# Reading mutations in a minibinder against a gamma-glutamylcyclotransferase family protein

Target, from Planctomycetota: MDVEEELITIFVYGTLKRGDCRHHVVSRFHFLGEAVTQPVYRLFHLGSYPGLVEVAEDGSEVQGELYAIDPERIREVDEIEGVEAGLYQRVPVQLQSPWRISGAETYLYLGDVSHAKDLGTHWEVAES

Starting binder: NRYYDEMFYKTRELMRMLVSARDKGYLSQENVRELGPELMQLEYDFLYAMMRHPESDYKEIYDESDERLEKLKEKFREKVKENLQ

The site is mostly loops, flanked by short helical stretches. Binder helix 1 faces target H24 and the acidic stretch from E79 to A85. Helix 2 lies along target D20 to R22, G47 to Y49, and A85 to L87.

All structures and binding changes here are computed, and none has been confirmed by measurement. Mutations always refer to the binder. Each variant is compared with the working design, the best so far, which is initially the starting binder.

## Variant 1

Problem: Rank V19->F + Y48->L against the working design: which is predicted to bind more strongly?

Solution: The working design, by far. The variant cannot be placed reliably. Binder V19 packs on target E84 and A85, where phenylalanine may be too bulky, and leucine cannot reproduce binder Y48's hydrogen bond to target D20.

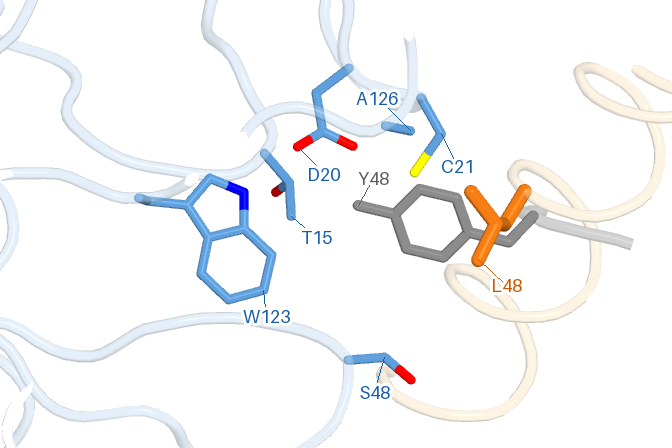
Y48->L near target D20, C21 and S48, with the old side chain gray, the new one orange and target residues blue. The close-ups each come from a single predicted structure, whose polar contacts are dashed; only those that persist from model to model count as bonds in the text.

## Variant 2

Problem: Say what R12->L + Q29->E does to the interaction.

Solution: It is predicted to loosen it greatly. Leucine still packs on target E79 but cannot form arginine's salt bridge. Glutamate, lacking glutamine's amide donor, loses the hydrogen bond to the target A85 backbone.

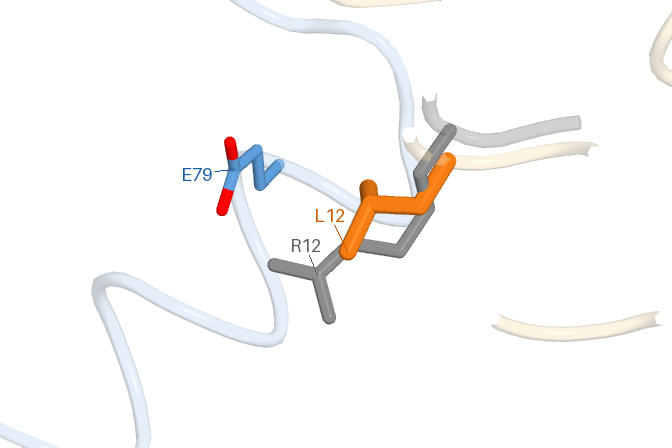
R12->L beside target E79.

## Variant 3

Problem: Does R22->T + Q29->N strengthen binding?

Solution: No, predicted binding gets much weaker. Binder R22 hydrogen-bonds to the backbone of target E84 and A85, and binder Q29 to that of A85. Neither replacement holds a steady contact, probably because both are too short.

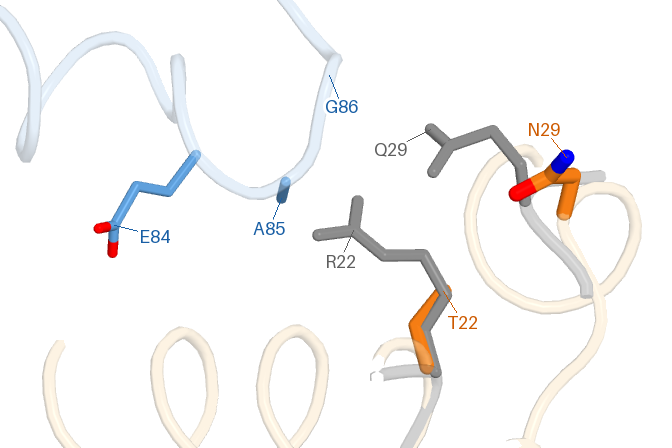
R22->T + Q29->N beside target E84, A85 and G86.

## Variant 4

Problem: Does V19->K + M40->S + Y44->Q + L47->Q improve complementarity?

Solution: No, modelled binding worsens sharply, with no dependable pose. Polar groups replace side chains that pack on the target, including binder M40 on target Y49, L87 and Y88. The combined loss of nonpolar surface may be responsible.

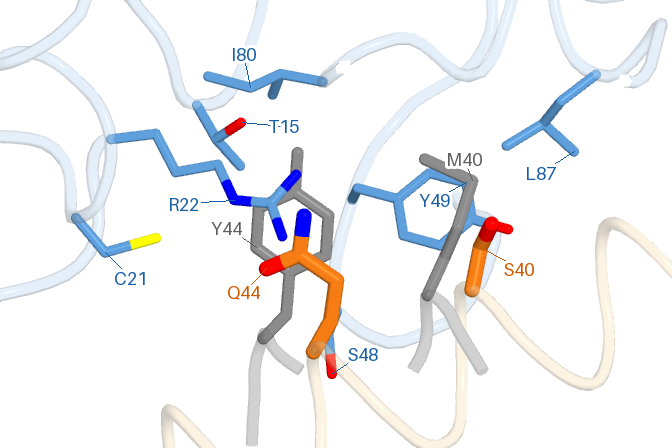
Y44->Q + M40->S near target C21, R22, Y49 and L87.

## Variant 5

Problem: How is binding affected by R12->L + E43->L?

Solution: Very negatively, the prediction says. Binder R12 loses its salt bridge to target E79, and binder E43 its bridge to target R22. The leucines keep some contact but cannot pair with charges.

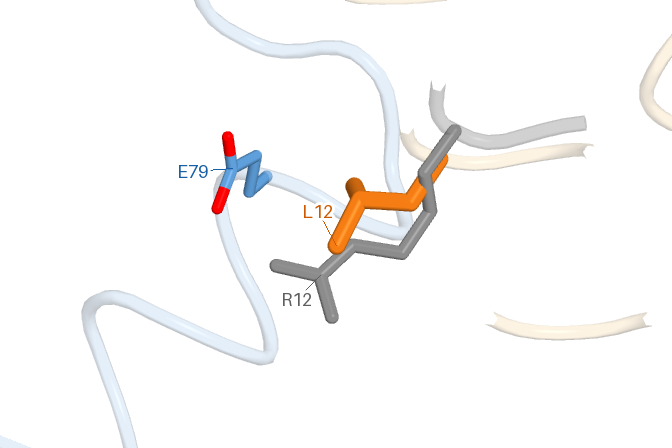
R12->L next to target E79.

## Variant 6

Problem: Which should bind more strongly, R12->E + Q29->L or the working design?

Solution: The working design is predicted stronger. Glutamate puts a negative charge beside target E79, and leucine merely grazes target A85. Yet the setback is smaller than with R12->L + Q29->E, so charge alone cannot explain the ranking.

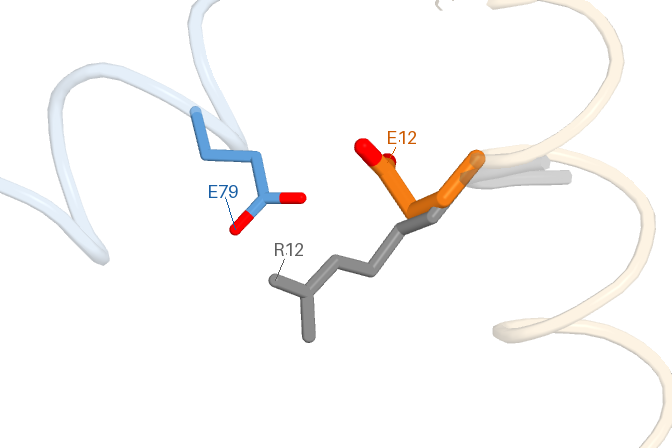
R12->E beside target E79.

## Variant 7

Problem: What does Y4->V + R12->K + D45->W + Y48->E do to the interaction?

Solution: It loosens the computed interaction considerably. Binder positions 4, 45 and 48 lose their hydrogen bonds to target H24, S48 and D20, respectively. Lysine, though positive, does not keep the salt bridge to target E79.

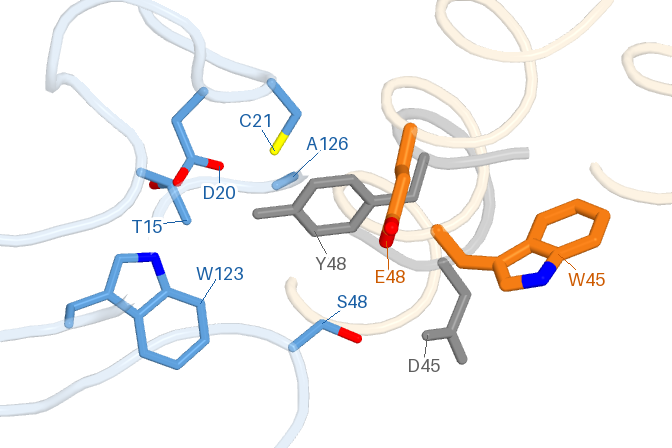
Y48->E + D45->W near target D20, C21, S48 and A126.

## Variant 8

Problem: Does R22->Y + E43->K strengthen binding?

Solution: No, binding is expected to be far weaker, and the pose becomes uncertain. Tyrosine removes the arginine that bonds to the target backbone at E84 and A85. Lysine would likely repel target R22, the partner of binder E43.

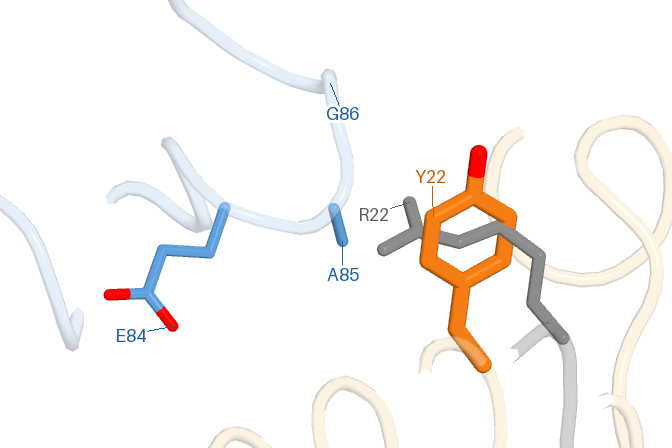
R22->Y beside target E84, A85 and G86.

## Variant 9

Problem: Does G36->W + Y44->N improve complementarity?

Solution: No, predicted binding worsens. Asparagine keeps a hydrogen bond to target R22 and bonds to target S48, but leaves T15 and Y49. Tryptophan packs on target G82, A85 and L87, while binder M15 and M40 lose L87, suggesting that it displaces its neighbors.

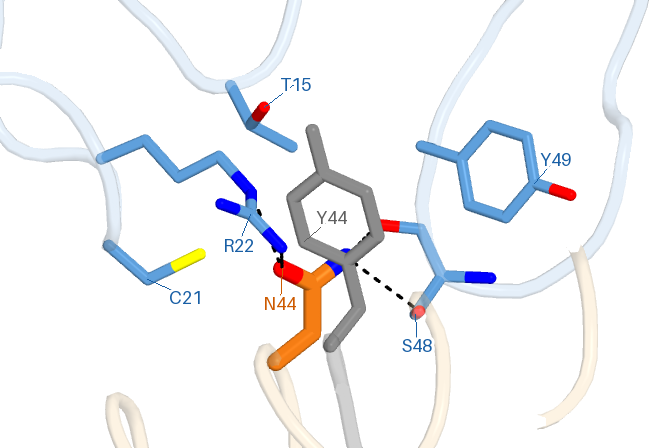
Y44->N among target T15, C21, R22, S48 and Y49.

## Variant 10

Problem: How is binding affected by G36->I + R52->I?

Solution: Very negatively, as modelled. Isoleucine 36 packs on target A85 and L87, but binder M15 again loses L87, and binder P37 its backbone bond to target Y49. Position 52 gives up only a faint touch on target A126, so crowding at 36 seems the likelier cause.

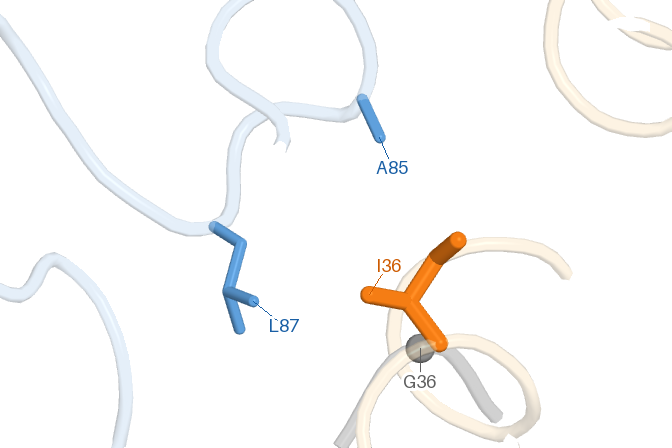
G36->I beside target A85 and L87.

## Variant 11

Problem: Rank Q41->D + L47->I + S56->D + S65->F against the working design.

Solution: The working design has the stronger predicted binding. Aspartate bonds to target Y49 but abandons glutamine's hydrogen bonds to the side chain and backbone of target S48. Isoleucine preserves packing on target C21 and R22, while the helix 3 positions, 56 and 65, stay clear of the target.

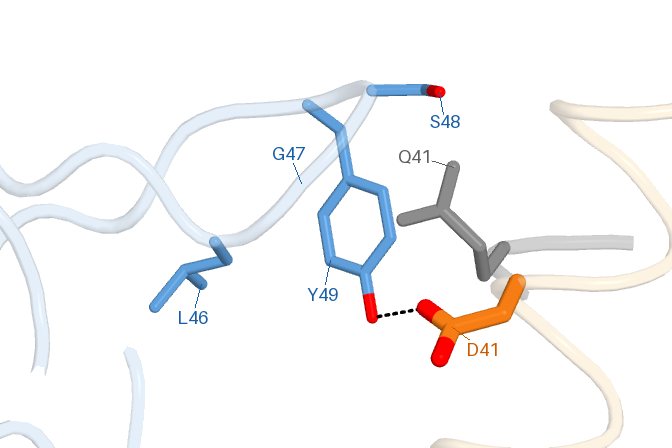
Q41->D beside target G47, S48 and Y49.

## Variant 12

Problem: Say what Y44->N + R52->M does to the interaction.

Solution: It is predicted to tighten it, and this variant becomes the working design. Asparagine leaves target T15 and C21 but retains the hydrogen bond to target R22 and packing on S48 and Y49. Methionine, like arginine, only brushes target A126.

Binder Y4, M40 and M51 gain packing on target H24, E81 and A126, respectively, so the helices may settle more closely. Y44->N also appears in the unsuccessful variant 9, and neither mutation can be credited alone.

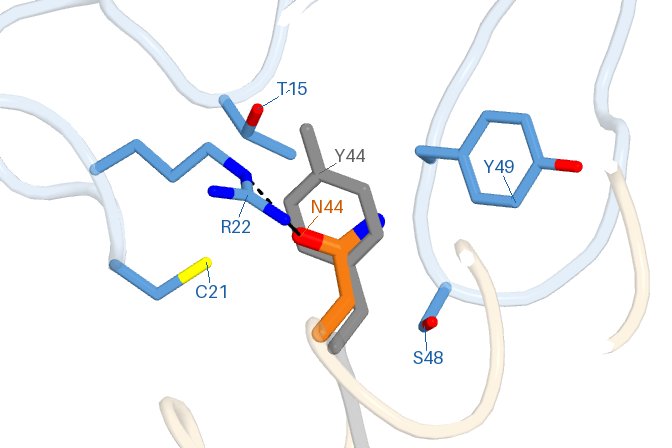
Y44->N near target T15, R22, S48 and Y49.

## Variant 13

Problem: Does F8->M + E43->D + Y48->Q + M52->R strengthen binding?

Solution: No, computed binding gets weaker. Aspartate keeps the salt bridge to target R22, and arginine skims target A126 and E127. Methionine 8 loses target I80, while glutamine retains only packing on target C21, dropping the bond to D20.

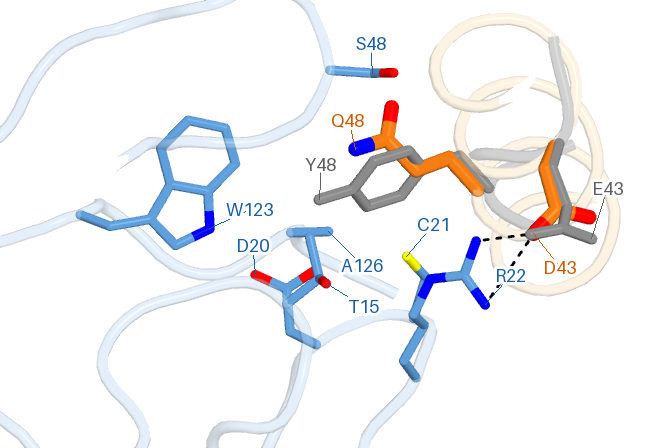
Y48->Q + E43->D near target D20, C21 and R22.

## Variant 14

Problem: Does V32->M + R33->Q + Q41->L + N44->Y improve complementarity?

Solution: No, predicted binding worsens markedly. Positions 32 and 33 keep their contacts with target A85 and G86, and tyrosine regains its original partners. Leucine packs on target G47 to Y49 but cannot replace glutamine's hydrogen bonds to S48, a plausible cost. Binder R16 also loses its salt bridge to target E79.

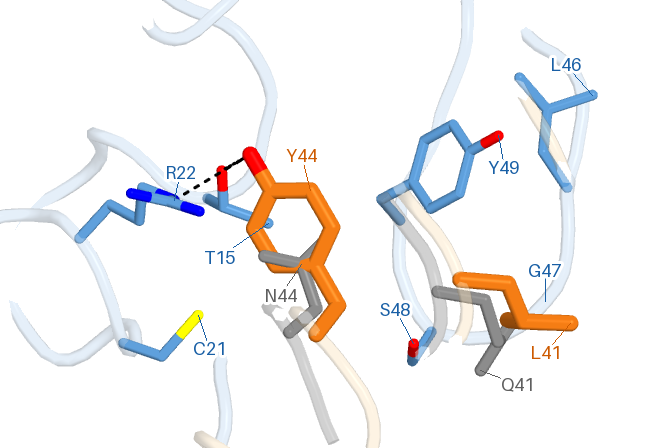
N44->Y + Q41->L near target R22, G47, S48 and Y49.

## Variant 15

Problem: How is binding affected by F8->L + P37->V + E43->R + L47->I?

Solution: Very negatively, by prediction. Arginine bonds to the target I80 backbone but sets a like charge against target R22. Valine loses proline's backbone bond to target Y49, leucine 8 loses target I80, and isoleucine 47 packs on target C21 alone.

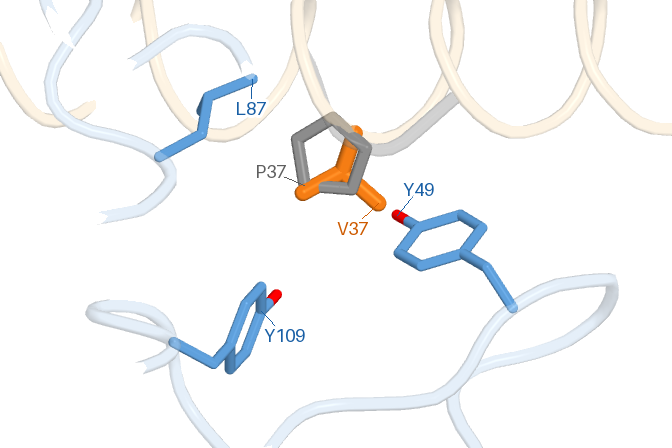
P37->V beside target Y49, L87 and Y109.

## Variant 16

Problem: Which ranks higher, V19->Y + Q41->S + L47->I + M52->R or the working design?

Solution: The working design is expected to bind far more strongly, and the variant finds no convincing placement. Tyrosine may crowd target E84 and A85, and serine is probably too short to reproduce glutamine's bonds to target S48.

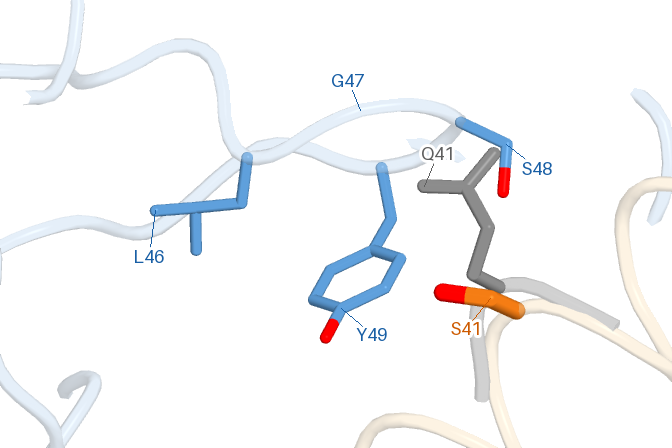
Q41->S beside target G47, S48 and Y49.

## Variant 17

Problem: What does Y4->R + R33->N + E43->L + N44->K do to the interaction?

Solution: It loosens the modelled interaction severely, leaving no trustworthy pose. Target R22 loses its acidic partner, binder E43, and would face a lysine at 44, probably a poor electrostatic match.

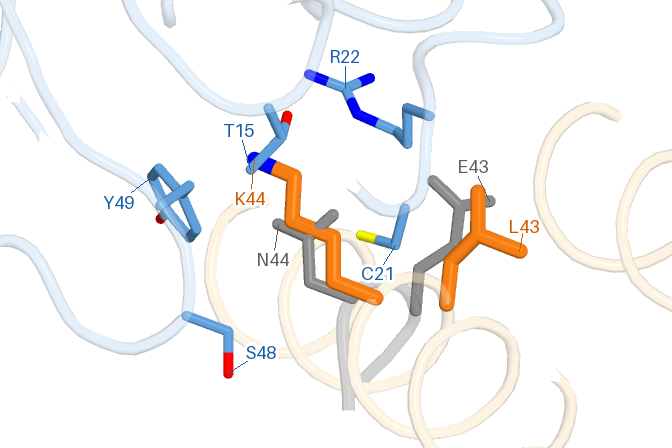
N44->K + E43->L near target C21, R22 and S48.

## Variant 18

Problem: Does Y4->H + F8->P + N44->S + Y48->H strengthen binding?

Solution: Yes, it strengthens predicted binding and becomes the working design. Histidine 4 packs on target H24 without tyrosine's hydrogen bond. Serine and histidine 48 keep the bonds to target R22 and D20 with smaller side chains. Proline leaves target I80, which binder R12 now packs on, despite approaching the like charge of target R22.

These contacts do not clearly explain the gain, and no single mutation can claim it.

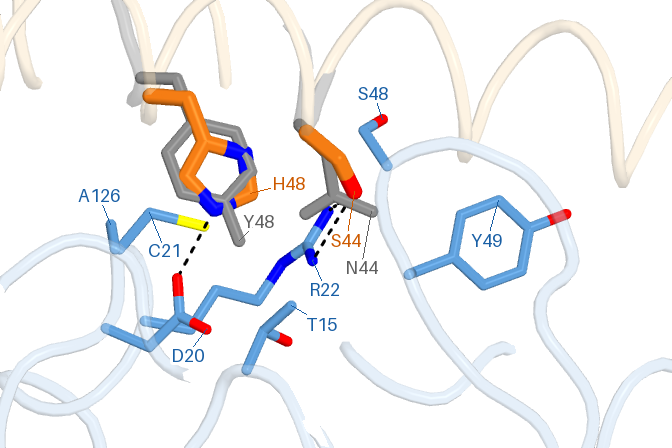
Y48->H + N44->S near target D20, C21, R22 and S48.

## Variant 19

Problem: Does R22->H + G36->D + D45->Q + L47->R improve complementarity?

Solution: No, computed binding worsens greatly, and the placement is unreliable. Arginine 47 would bring positive charge to where leucine packs on target C21 and R22. The other mutations may disturb bonds to target E84 and S48 and crowd target L87.

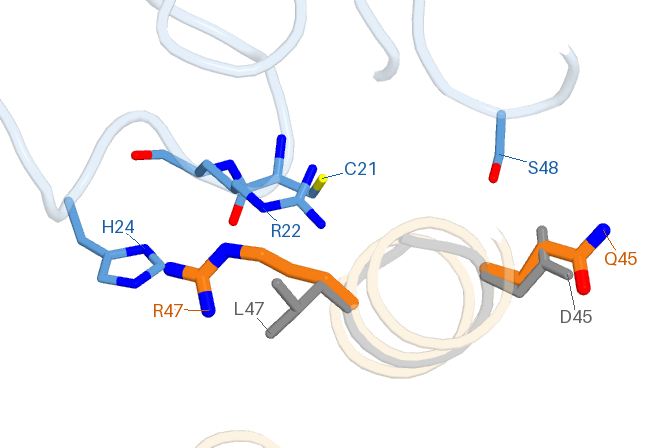
L47->R + D45->Q, laid onto the working design's pose, near target C21, R22, H24 and S48.

## The final design

Variant 18 is the best overall, with a confidently modelled interface and far stronger predicted binding than the start. It carries Y4->H + F8->P + Y44->S + Y48->H + R52->M.

Final binder: NRYHDEMPYKTRELMRMLVSARDKGYLSQENVRELGPELMQLESDFLHAMMMHPESDYKEIYDESDERLEKLKEKFREKVKENLQ

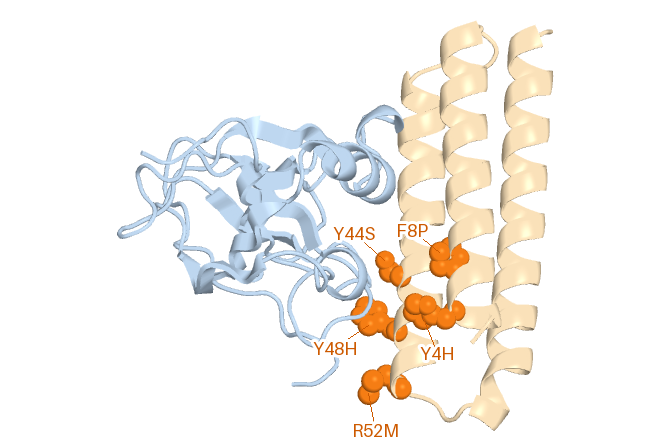
The final complex, with the target pale blue, the binder pale orange and side chains that differ from the start as orange spheres.

## What this target wants

Because mutations come in groups, these preferences are inferences. Around target D20 to R22, the predictions favor an acid at binder position 43, a small neutral hydrogen-bonding residue at 44, leucine at 47, and a ring at 48 that bonds to D20. Binder M51 adds nonpolar packing alongside.

At target G47 to Y49, they favor keeping binder P37 and M40, with Q41 and D45 bonding to S48. Along target E79 to A85, they favor binder arginines at 12, 16 and 22, a compact valine at 19, and glutamine at 29 to reach the backbone.

They disfavor bulk at binder positions 19 and 36, positive charge at 43, 44 or 47 facing target R22, and replacements that give up the hydrogen bonds to target D20, S48 or the E84 to A85 backbone.